Side-chain chemistry at an antibody interface with a PRC-barrel protein

How does an antibody cover a surface where oily side chains lie right beside charged ones? Nonpolar groups favor burial, while a charge taken out of water needs polar partners in return. That is the problem posed by this site on a PRC-barrel domain-containing protein, and our binder is an antibody Fv. Nothing here has been assayed: the structures and all effects on binding are a model's predictions.

Here is the target sequence: MRFCDLTEKEVINVCDCKCLGNVHDLDIDECDGTIRALIVPGPGKWFGCFCREFELFIPWCKIVRIGPDIILVDIDEKEAKHKV

Here is the starting Fv: VH: QVQLVQSGAEVKKPGASVKVSCKASGYISESDTDHWVRQAPGQGLEWMGYIYMYYNYVKYNEKFKGKATMTSDTSASTAYMELSSLRSDDTAVYYCARYNQVGPGEYYWGQGTTVTVSS VL: DIVMTQSPSTLSASVGDRVTITCKASQSIYYFLAWYQQKPGKAPKLLISDASTLHSGVPSRFSGSGSGTEFTLTISSLQPDDFATYFCQQQFGLPYTFGQGTKLEIK

Co-folded model of the target and the binder:
């Protein structure tokens, strides 16, 4: 699976069935090259200026399913928020 | 190819507890989760929760919080479910099923463990 | 909780018949639905994953279709071995709920 394949998938939280957006980045452990988390960006803050205040940090262990076009995750959205 | 072997049938009195085991053999995958499903006599299937043993992460169906405790021994590829304060309506077959989160989303089922609660 | 409603509850059919079982979800579950066959005293056996993907080793007379809220399991030409109870399960939102089951009786 290539990274661009991941970015084409919608991320949905199984706790509330809410679509969280698409994967835009990965957090990788530098020591062993493993993927620690999927990064889903938060929405832009201002019209005319796309400035993100936070992103969702979704640890690999919180992934429930990786499907062909959807990734299911089990997160608490408030705990997953990381300030940019 | 995964094979799941569960512990044998149990007969218990009300108020006791029971611990059911589910040992996986064949391949080992860090991405798999172990789910528990019950089936009371003549009834349908009821999902109880799952454990992600590599991360020691557990998610319960709210209906079974306080009744069921899910644990694991990762080095033995074994999942456990303990039922406490048994009542006669806890009489059921308890299945474990292993789910591959990467792939077509397939469950591989154990043979089931019959727990009978009677006085 | 996402409610899964199966119909019919019981179905009688003859060998060679085409049989269809329906499962409805109380909200969209996209394609995250599995179909199982269960014979008395046995564990459920996976037939279909992701609404339409035939599990390895399952005869091609079994097929699944649907998405969103309505799903069907079809047996194109019923065989004696197909006597069993059939369940759907949604695998989209917690808790992962099952339909109440459909008992297929062969005449």
């Amino acid at each position: 699976m290539r990274f661009c394949d991941l970015t084409e998938k919608e991320v949905i939280n199984v706790c509330d069935c809410k679509c969280l957006g698409n994967v835009h980045d990965l957090d990788i452990d530098e020591c062993d090259g493993t993927i620690r988390a999927l990064i889903v960006p938060g929405p832009g803050k201002w019209f005319g200026c796309f400035c993100r205040e936070f992103e969702l940090f979704i640890p690999w262990c919180k992934i429930v399913r990786i499907g062909p076009d959807i990734i299911l995750v089990d997160i608490d959205e408030k705990e997953a928020k990381h300030k940019v | 190819q995964v094979q799941l072997v569960q512990s044998g049938a149990e007969v218990k009195k009300p108020g006791a507890s029971v611990k059911v085991s589910c040992k996986a053999s064949g391949y080992i995958s860090e991405s798999d989760t172990d789910h528990w499903v019950r089936q009371a006599p003549g009834q349908g299937l009821e999902w109880m929760g799952y454990i992600y043993m590599y991360y020691n992460y557990v998610k319960y169906n709210e209906k079974f919080k306080g009744k069921a405790t899910m644990t694991s021994d990762t080095s033995a590829s074994t999942a456990y479910m303990e039922l406490s304060s048994l009542r006669s309506d806890d009489t059921a077959v308890y299945y474990c099923a292993r789910y591959n989160q990467v792939g077509p989303g397939e469950y591989y089922w154990g043979q089931g463990t019959t727990v009978t609660v009677s006085s | 909780d996402i409610v899964m409603t199966q119909s019919p509850s019981t179905l009688s059919a003859s060998v060679g018949d085409r049989v269809t079982i329906t499962c409805k979800a109380s909200q969209s579950i996209y394609y995250f639905l599995a179909w199982y066959q269960q014979k008395p005293g046995k564990a459920p056996k996976l037939l279909i994953s992701d609404a339409s993907t035939l599990h390895s080793g399952v005869p091609s007379r079994f097929s699944g279709s649907g998405s969103g809220t309505e799903f069907t399991l079809t047996i194109s030409s019923l065989q004696p071995d197909d006597f069993a109870t059939y369940f759907c399960q949604q695998q989209f939102g917690l808790p992962y709920t099952f339909g109440q089951g459909t008992k297929l009786e062969i005449k």

Numbering runs sequentially along each chain and follows no antibody scheme. Binder residues carry the label VH or VL, and residues without either label belong to the target. At each step we mutate the best design so far, the parent, and compare the result with it.

1. We begin in CDR-H3 with VH Gln101Ala, and predicted affinity is about unchanged. This position forms a hydrogen bond with target Ile66 through the two backbones, so alanine can make it just as glutamine does. Elsewhere, hydrogen bonds to target Asp74 and Val14 disappear while packing against Trp60 and Cys61 appears. The glutamine side chain seems to contribute little, and the starting design remains the parent.

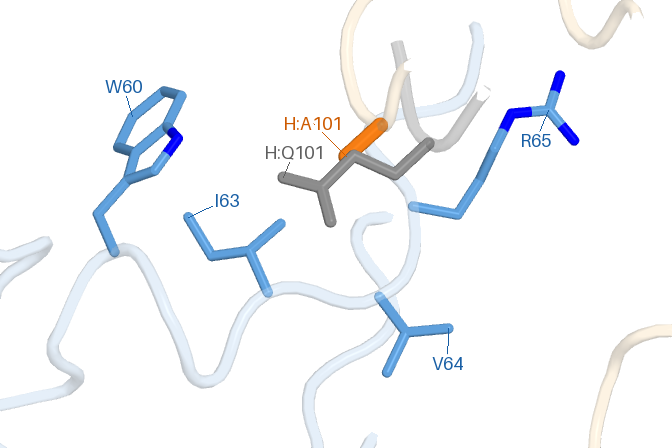
VH Gln101Ala is shown with the old side chain in gray, the new one in orange, and target Trp60, Ile63, Val64 and Arg65 in blue. Throughout, dashed lines are the polar contacts of just the one model drawn; the text goes by what most predictions agree on, which may be fewer bonds.

2. VL Tyr31Leu, in CDR-L1, is a poorer predicted binder. The tyrosine lies against a target loop at Pro68 and Asp69 and hydrogen bonds to the aspartate. The model cannot place the leucine reliably, so any explanation is tentative, but a ring suits a proline neighbor and leucine has no hydroxyl to offer an acid. We keep the tyrosine.

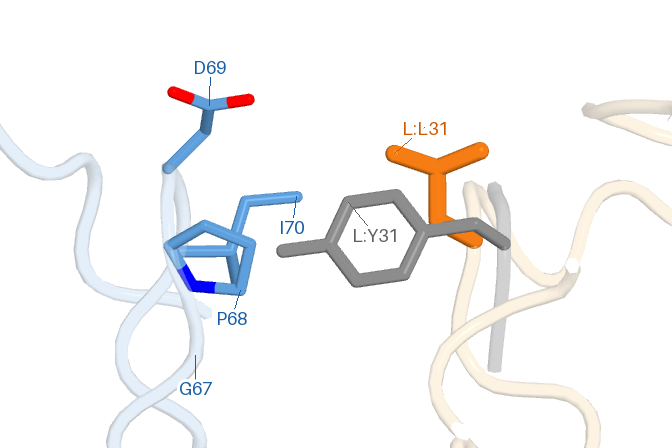
VL Tyr31Leu is shown beside target Gly67, Pro68, Asp69 and Ile70.

3. Now take two CDR-H3 mutations together, VH Tyr99Leu/Gly105Ala. The pair comes out ahead in the prediction. At VH 99, leucine stays against target Arg65 but gives up the tyrosine's hydrogen bond, while VH 105 only grazes that arginine before and after. Nearby, VH Val102 gains contact with target Ile66, and VL Phe32 loses its packing on Arg65. This step alone cannot apportion the credit, and both mutations pass into the new parent.

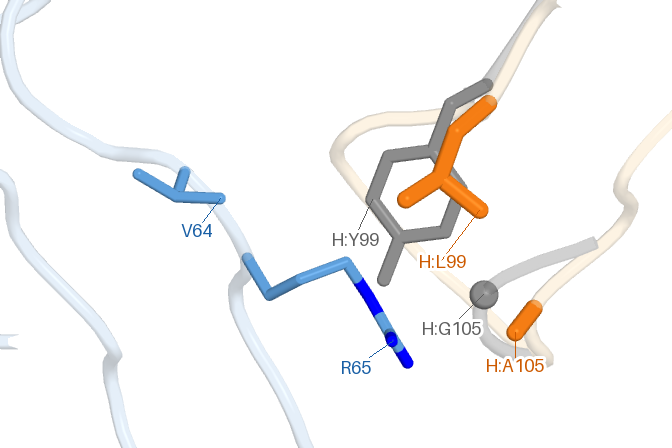
VH Tyr99Leu/Gly105Ala appears with target Val64 and Arg65.

4. With VH Gln101Ile, predicted affinity rises. In the current parent, the glutamine rests against target Ile63 and hydrogen bonds to its backbone. Isoleucine trades that bond for broader packing across Trp60, Ile63 and Val64, and preserves the backbone link to Ile66. A branched hydrocarbon plausibly fills this nonpolar patch in a way that neither glutamine nor the small alanine can. VH Glu30 and VH Gly103 also gain backbone hydrogen bonds, to target Trp60 and Ile66 respectively, although bonds to Asp74 and Val14 are lost. We carry the isoleucine forward.

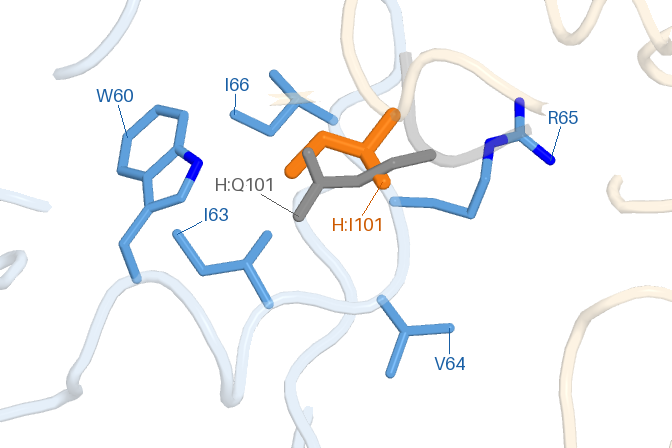
VH Gln101Ile is drawn among target Trp60, Ile63, Val64, Arg65 and Ile66.

5. Over in CDR-L3, VL Tyr96Trp is expected to help. The tyrosine scarcely reaches target Val64 and Arg65, whereas tryptophan settles against both, and VL Leu94 now meets Val64 as well. The larger indole probably closes a gap, offering a broad face to the valine and the long arginine side chain. This variant becomes the parent.

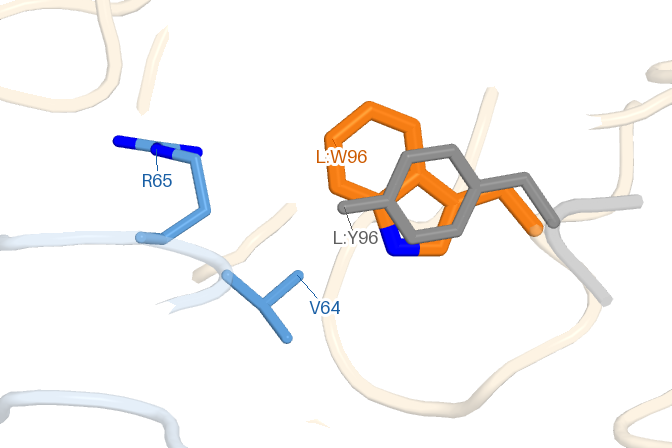
VL Tyr96Trp is shown next to target Val64 and Arg65.

6. In the same loop we try VL Phe92Leu, and predicted affinity falls. Phenylalanine spans target Ile12, Cys17 and Leu72, while leucine no longer reaches Ile12. Among other shifts, VL Tyr31 loses hydrogen bonds to the backbone of target Asp69 and Ile70. It is tempting to blame the smaller side chain's reach, but with contacts changing elsewhere too, the cause is uncertain. The phenylalanine stays.

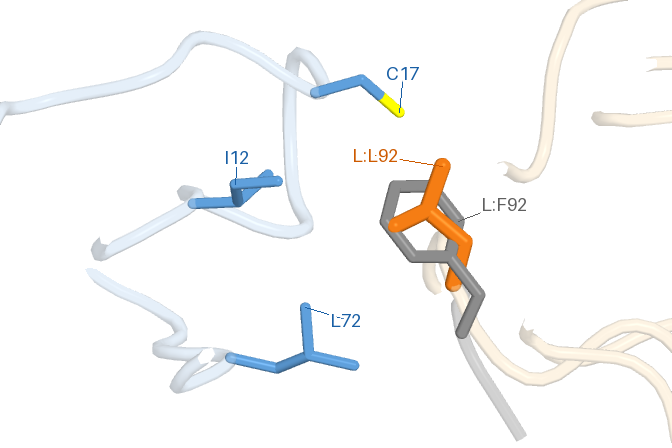
VL Phe92Leu appears with target Ile12, Cys17 and Leu72.

7. VL Phe32Val, in CDR-L1, comes out behind in the prediction. The parent's ring lies across target Arg65, Ile70 and Leu72, where charged and oily surfaces meet. Valine merely brushes Arg65 and Ile70, and the neighboring VL Tyr31 loses its hold on Ile70. Being hydrophobic is apparently insufficient here, as the side chain also seems to need the reach or flat face of a ring. The parent is unchanged.

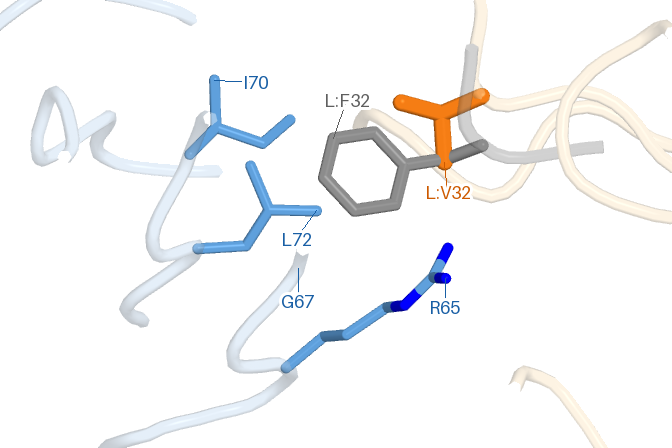
VL Phe32Val is drawn with target Arg65, Gly67, Ile70 and Leu72.

8. Next comes one mutation in each chain, VH Ala105Thr/VL Phe32Leu, and the result is a poorer predicted binder. Threonine makes a hydrogen bond to target Arg65, which alanine hardly contacts. Leucine, however, retains only Leu72 from the phenylalanine's partners, and VL Tyr31 again parts from Ile70. The resemblance to step 7 points toward the missing ring, although we cannot separate the two effects. Neither mutation is kept.

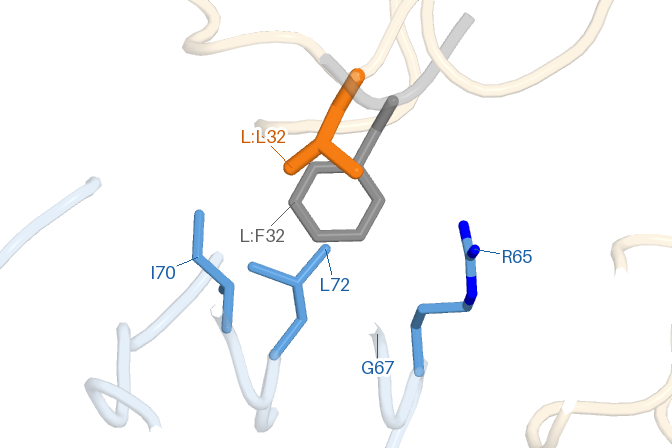
The VL Phe32Leu mutation is shown with target Arg65, Gly67, Ile70 and Leu72.

9. The combination VL Phe32Val/Trp96Glu is expected to hurt. Valine again makes only glancing contact with target Arg65 and Ile70, and glutamate finds no stable partner where tryptophan covers Val64 and Arg65. You might expect an acid near an arginine to form a salt bridge, but none persists, and VL Gln91 loses its own hydrogen bond to Arg65. Removing both rings probably leaves this region poorly covered, though the glutamate's share of the cost is unknown. We stay with the parent.

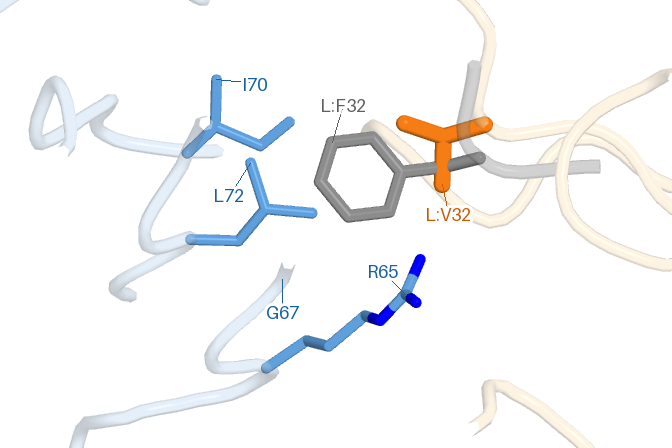
The VL Phe32Val mutation appears beside target Arg65, Gly67, Ile70 and Leu72.

10. Turning to CDR-H2, we make VH Tyr57Trp, and predicted affinity falls. Tyrosine sits against Cys61 and Lys62 in a helical stretch of the target, while tryptophan contacts Lys62 alone. So a bigger ring need not reach more of the target, and the indole may simply be the wrong shape to lie along this helix. Tyrosine is retained.

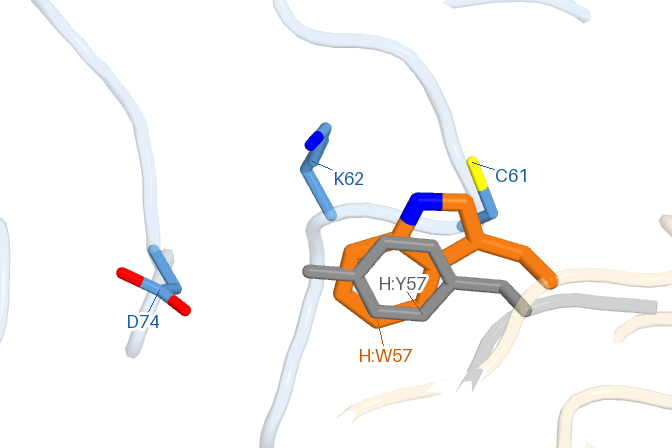
VH Tyr57Trp is shown with target Cys61, Lys62 and Asp74.

11. VH Ala105Gly, which restores the starting residue, gives a better predicted binder. Either residue only skims target Arg65, so direct contact does not explain the gain. The backbone of VH Gly103 switches its hydrogen bond from target Ile66 to Arg65, while VL Tyr31 loses bonds to the target backbone. Perhaps glycine lets CDR-H3 adopt a more comfortable shape. The result also suggests that VH Tyr99Leu is the useful half of step 3, although the surrounding design has since changed. Glycine goes into the new parent.

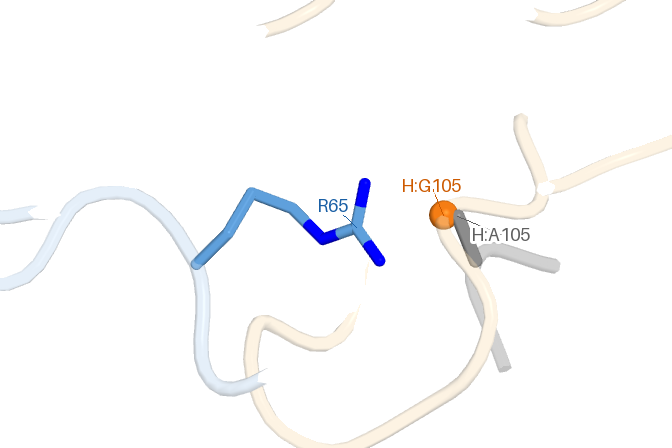
VH Ala105Gly is drawn beside target Arg65.

12. With VL Phe92Val, the prediction is about level with the parent. Valine holds on to target Leu72 but gives up the ring's contacts with Ile12 and Cys17. Compare step 6, where leucine preserves more of that packing and yet comes out behind in the prediction. The parents differ, and the contacts do not resolve the puzzle, so no simple size rule fits this position. We keep phenylalanine.

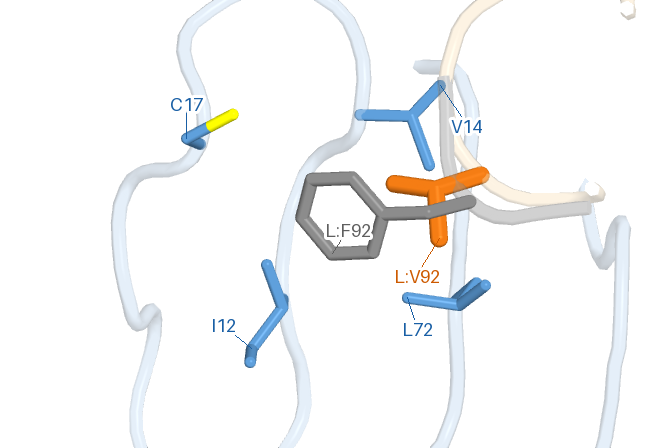
VL Phe92Val appears with target Ile12, Val14, Cys17 and Leu72.

13. Back in CDR-L1, VL Tyr30Thr leaves predicted affinity much the same. Tyrosine touches target Ile12 and Ile70, and threonine reaches only the latter. Meanwhile, VL Tyr31 gains hydrogen bonds to the backbone of Asp69 and Ile70, and VL Phe32 picks up Gly67. These adjustments may offset the lost packing. The parent stands.

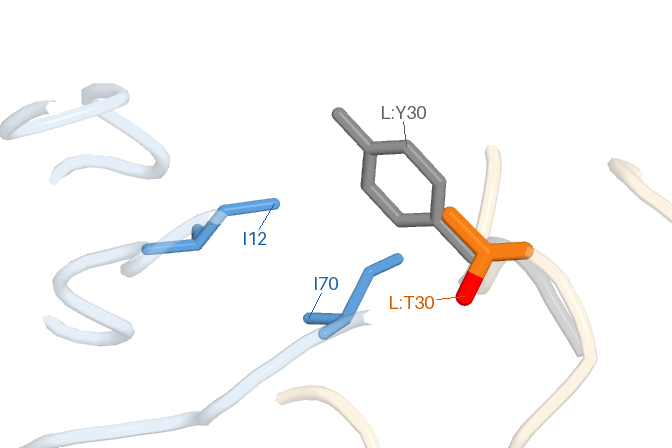
VL Tyr30Thr is shown near target Ile12 and Ile70.

14. At the same position, VL Tyr30Ile is expected to make little difference. Isoleucine also keeps target Ile70 and lets go of Ile12, while VH Gly103 regains its backbone bond to Ile66. Since a small polar residue and a branched nonpolar one both match tyrosine, the ring's contact with Ile12 looks dispensable. We continue with the same parent.

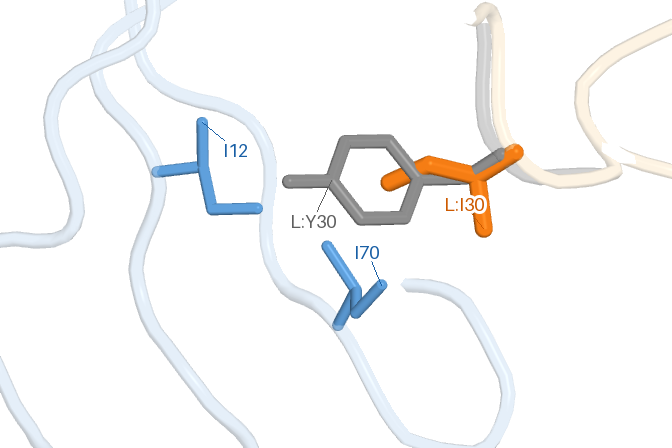
VL Tyr30Ile is drawn with target Ile12 and Ile70.

15. VL Tyr30Arg/Leu94Phe comes out behind in the prediction. Locally, the contacts look attractive. Arginine loses target Ile12 but keeps Ile70 and forms a salt bridge with Glu10. Phenylalanine covers Val14, Val64 and Asp74 as leucine does, and adds a backbone hydrogen bond to Val14. Elsewhere, though, VH Tyr52 loses its bond to Ile63, VH Ile101 its packing on Ile66, and VL Tyr31 its contact with Pro68. The pair may shift the overall fit, and we cannot blame either mutation alone. Both are set aside.

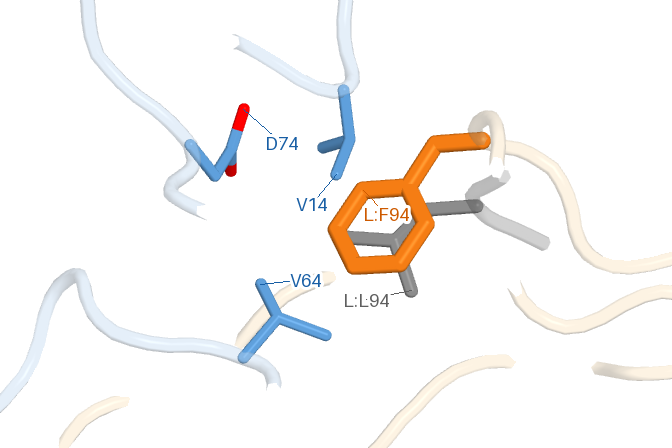
The VL Leu94Phe mutation is shown with target Val14, Val64 and Asp74.

16. VL Gln91Trp, in CDR-L3, is a far poorer predicted binder. Glutamine hydrogen bonds to target Arg65, whereas tryptophan only leans against it and has no side-chain oxygen to accept such a bond. Across the interface, VH Glu30 and VH Tyr52 lose hydrogen bonds to Trp60 and Ile63, and VH Tyr57 loses contact with Cys61. Despite gains at Val14 and Asp74, the bulky ring probably both deprives the arginine of a polar partner and disturbs how VH sits. Glutamine stays.

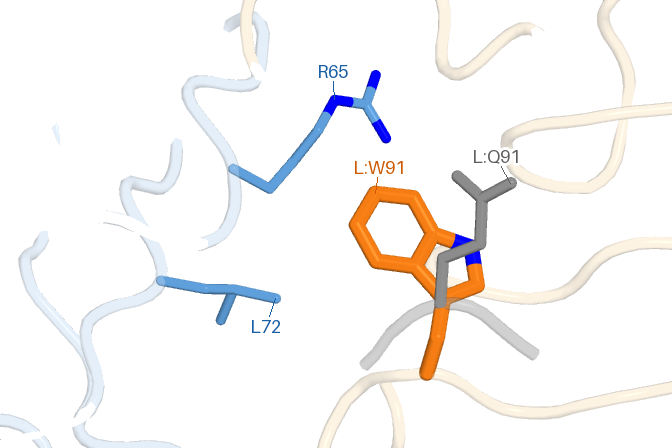
VL Gln91Trp appears beside target Arg65 and Leu72.

The best design overall is the parent established in step 11. It differs from the start by VH Tyr99Leu/Gln101Ile and VL Tyr96Trp, and it is a far better predicted binder, with a confidently modelled interface.

Here is its sequence: VH: QVQLVQSGAEVKKPGASVKVSCKASGYISESDTDHWVRQAPGQGLEWMGYIYMYYNYVKYNEKFKGKATMTSDTSASTAYMELSSLRSDDTAVYYCARLNIVGPGEYYWGQGTTVTVSS VL: DIVMTQSPSTLSASVGDRVTITCKASQSIYYFLAWYQQKPGKAPKLLISDASTLHSGVPSRFSGSGSGTEFTLTISSLQPDDFATYFCQQQFGLPWTFGQGTKLEIK

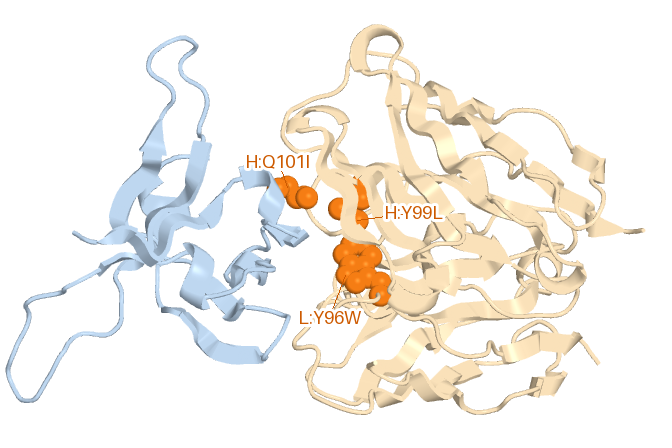
The whole final complex is shown with the target in pale blue, the binder in pale orange, and the side chains that differ from the start as orange spheres.

So what does this target want from a binder? The predictions favor a branched hydrophobe at VH 101, covering target Trp60, Ile63, Val64 and Ile66 while its backbone pairs with Ile66. Around target Arg65 they favor rings together with polar partners: VL Phe32 and VL Trp96 for cover, and VL Gln91 for a hydrogen bond. VL Asp50 adds a modelled salt bridge to that arginine, as VH Lys59 does to target Asp74, though neither is varied here.

Further out, the predictions favor tyrosine at VL 31 against the Pro68 and Asp69 loop, and at VH 57 against the helix. In CDR-H3 they favor glycine at VH 105 and probably leucine at VH 99. VL 30 tolerates smaller side chains, and VL 92 accepts phenylalanine or valine, although leucine fares worse. For predicted affinity, the changes to avoid are aliphatic replacements for the rings at VL 31 and VL 32, tryptophan at VH 57, and above all a bulky ring in place of the arginine's hydrogen-bond partner at VL 91.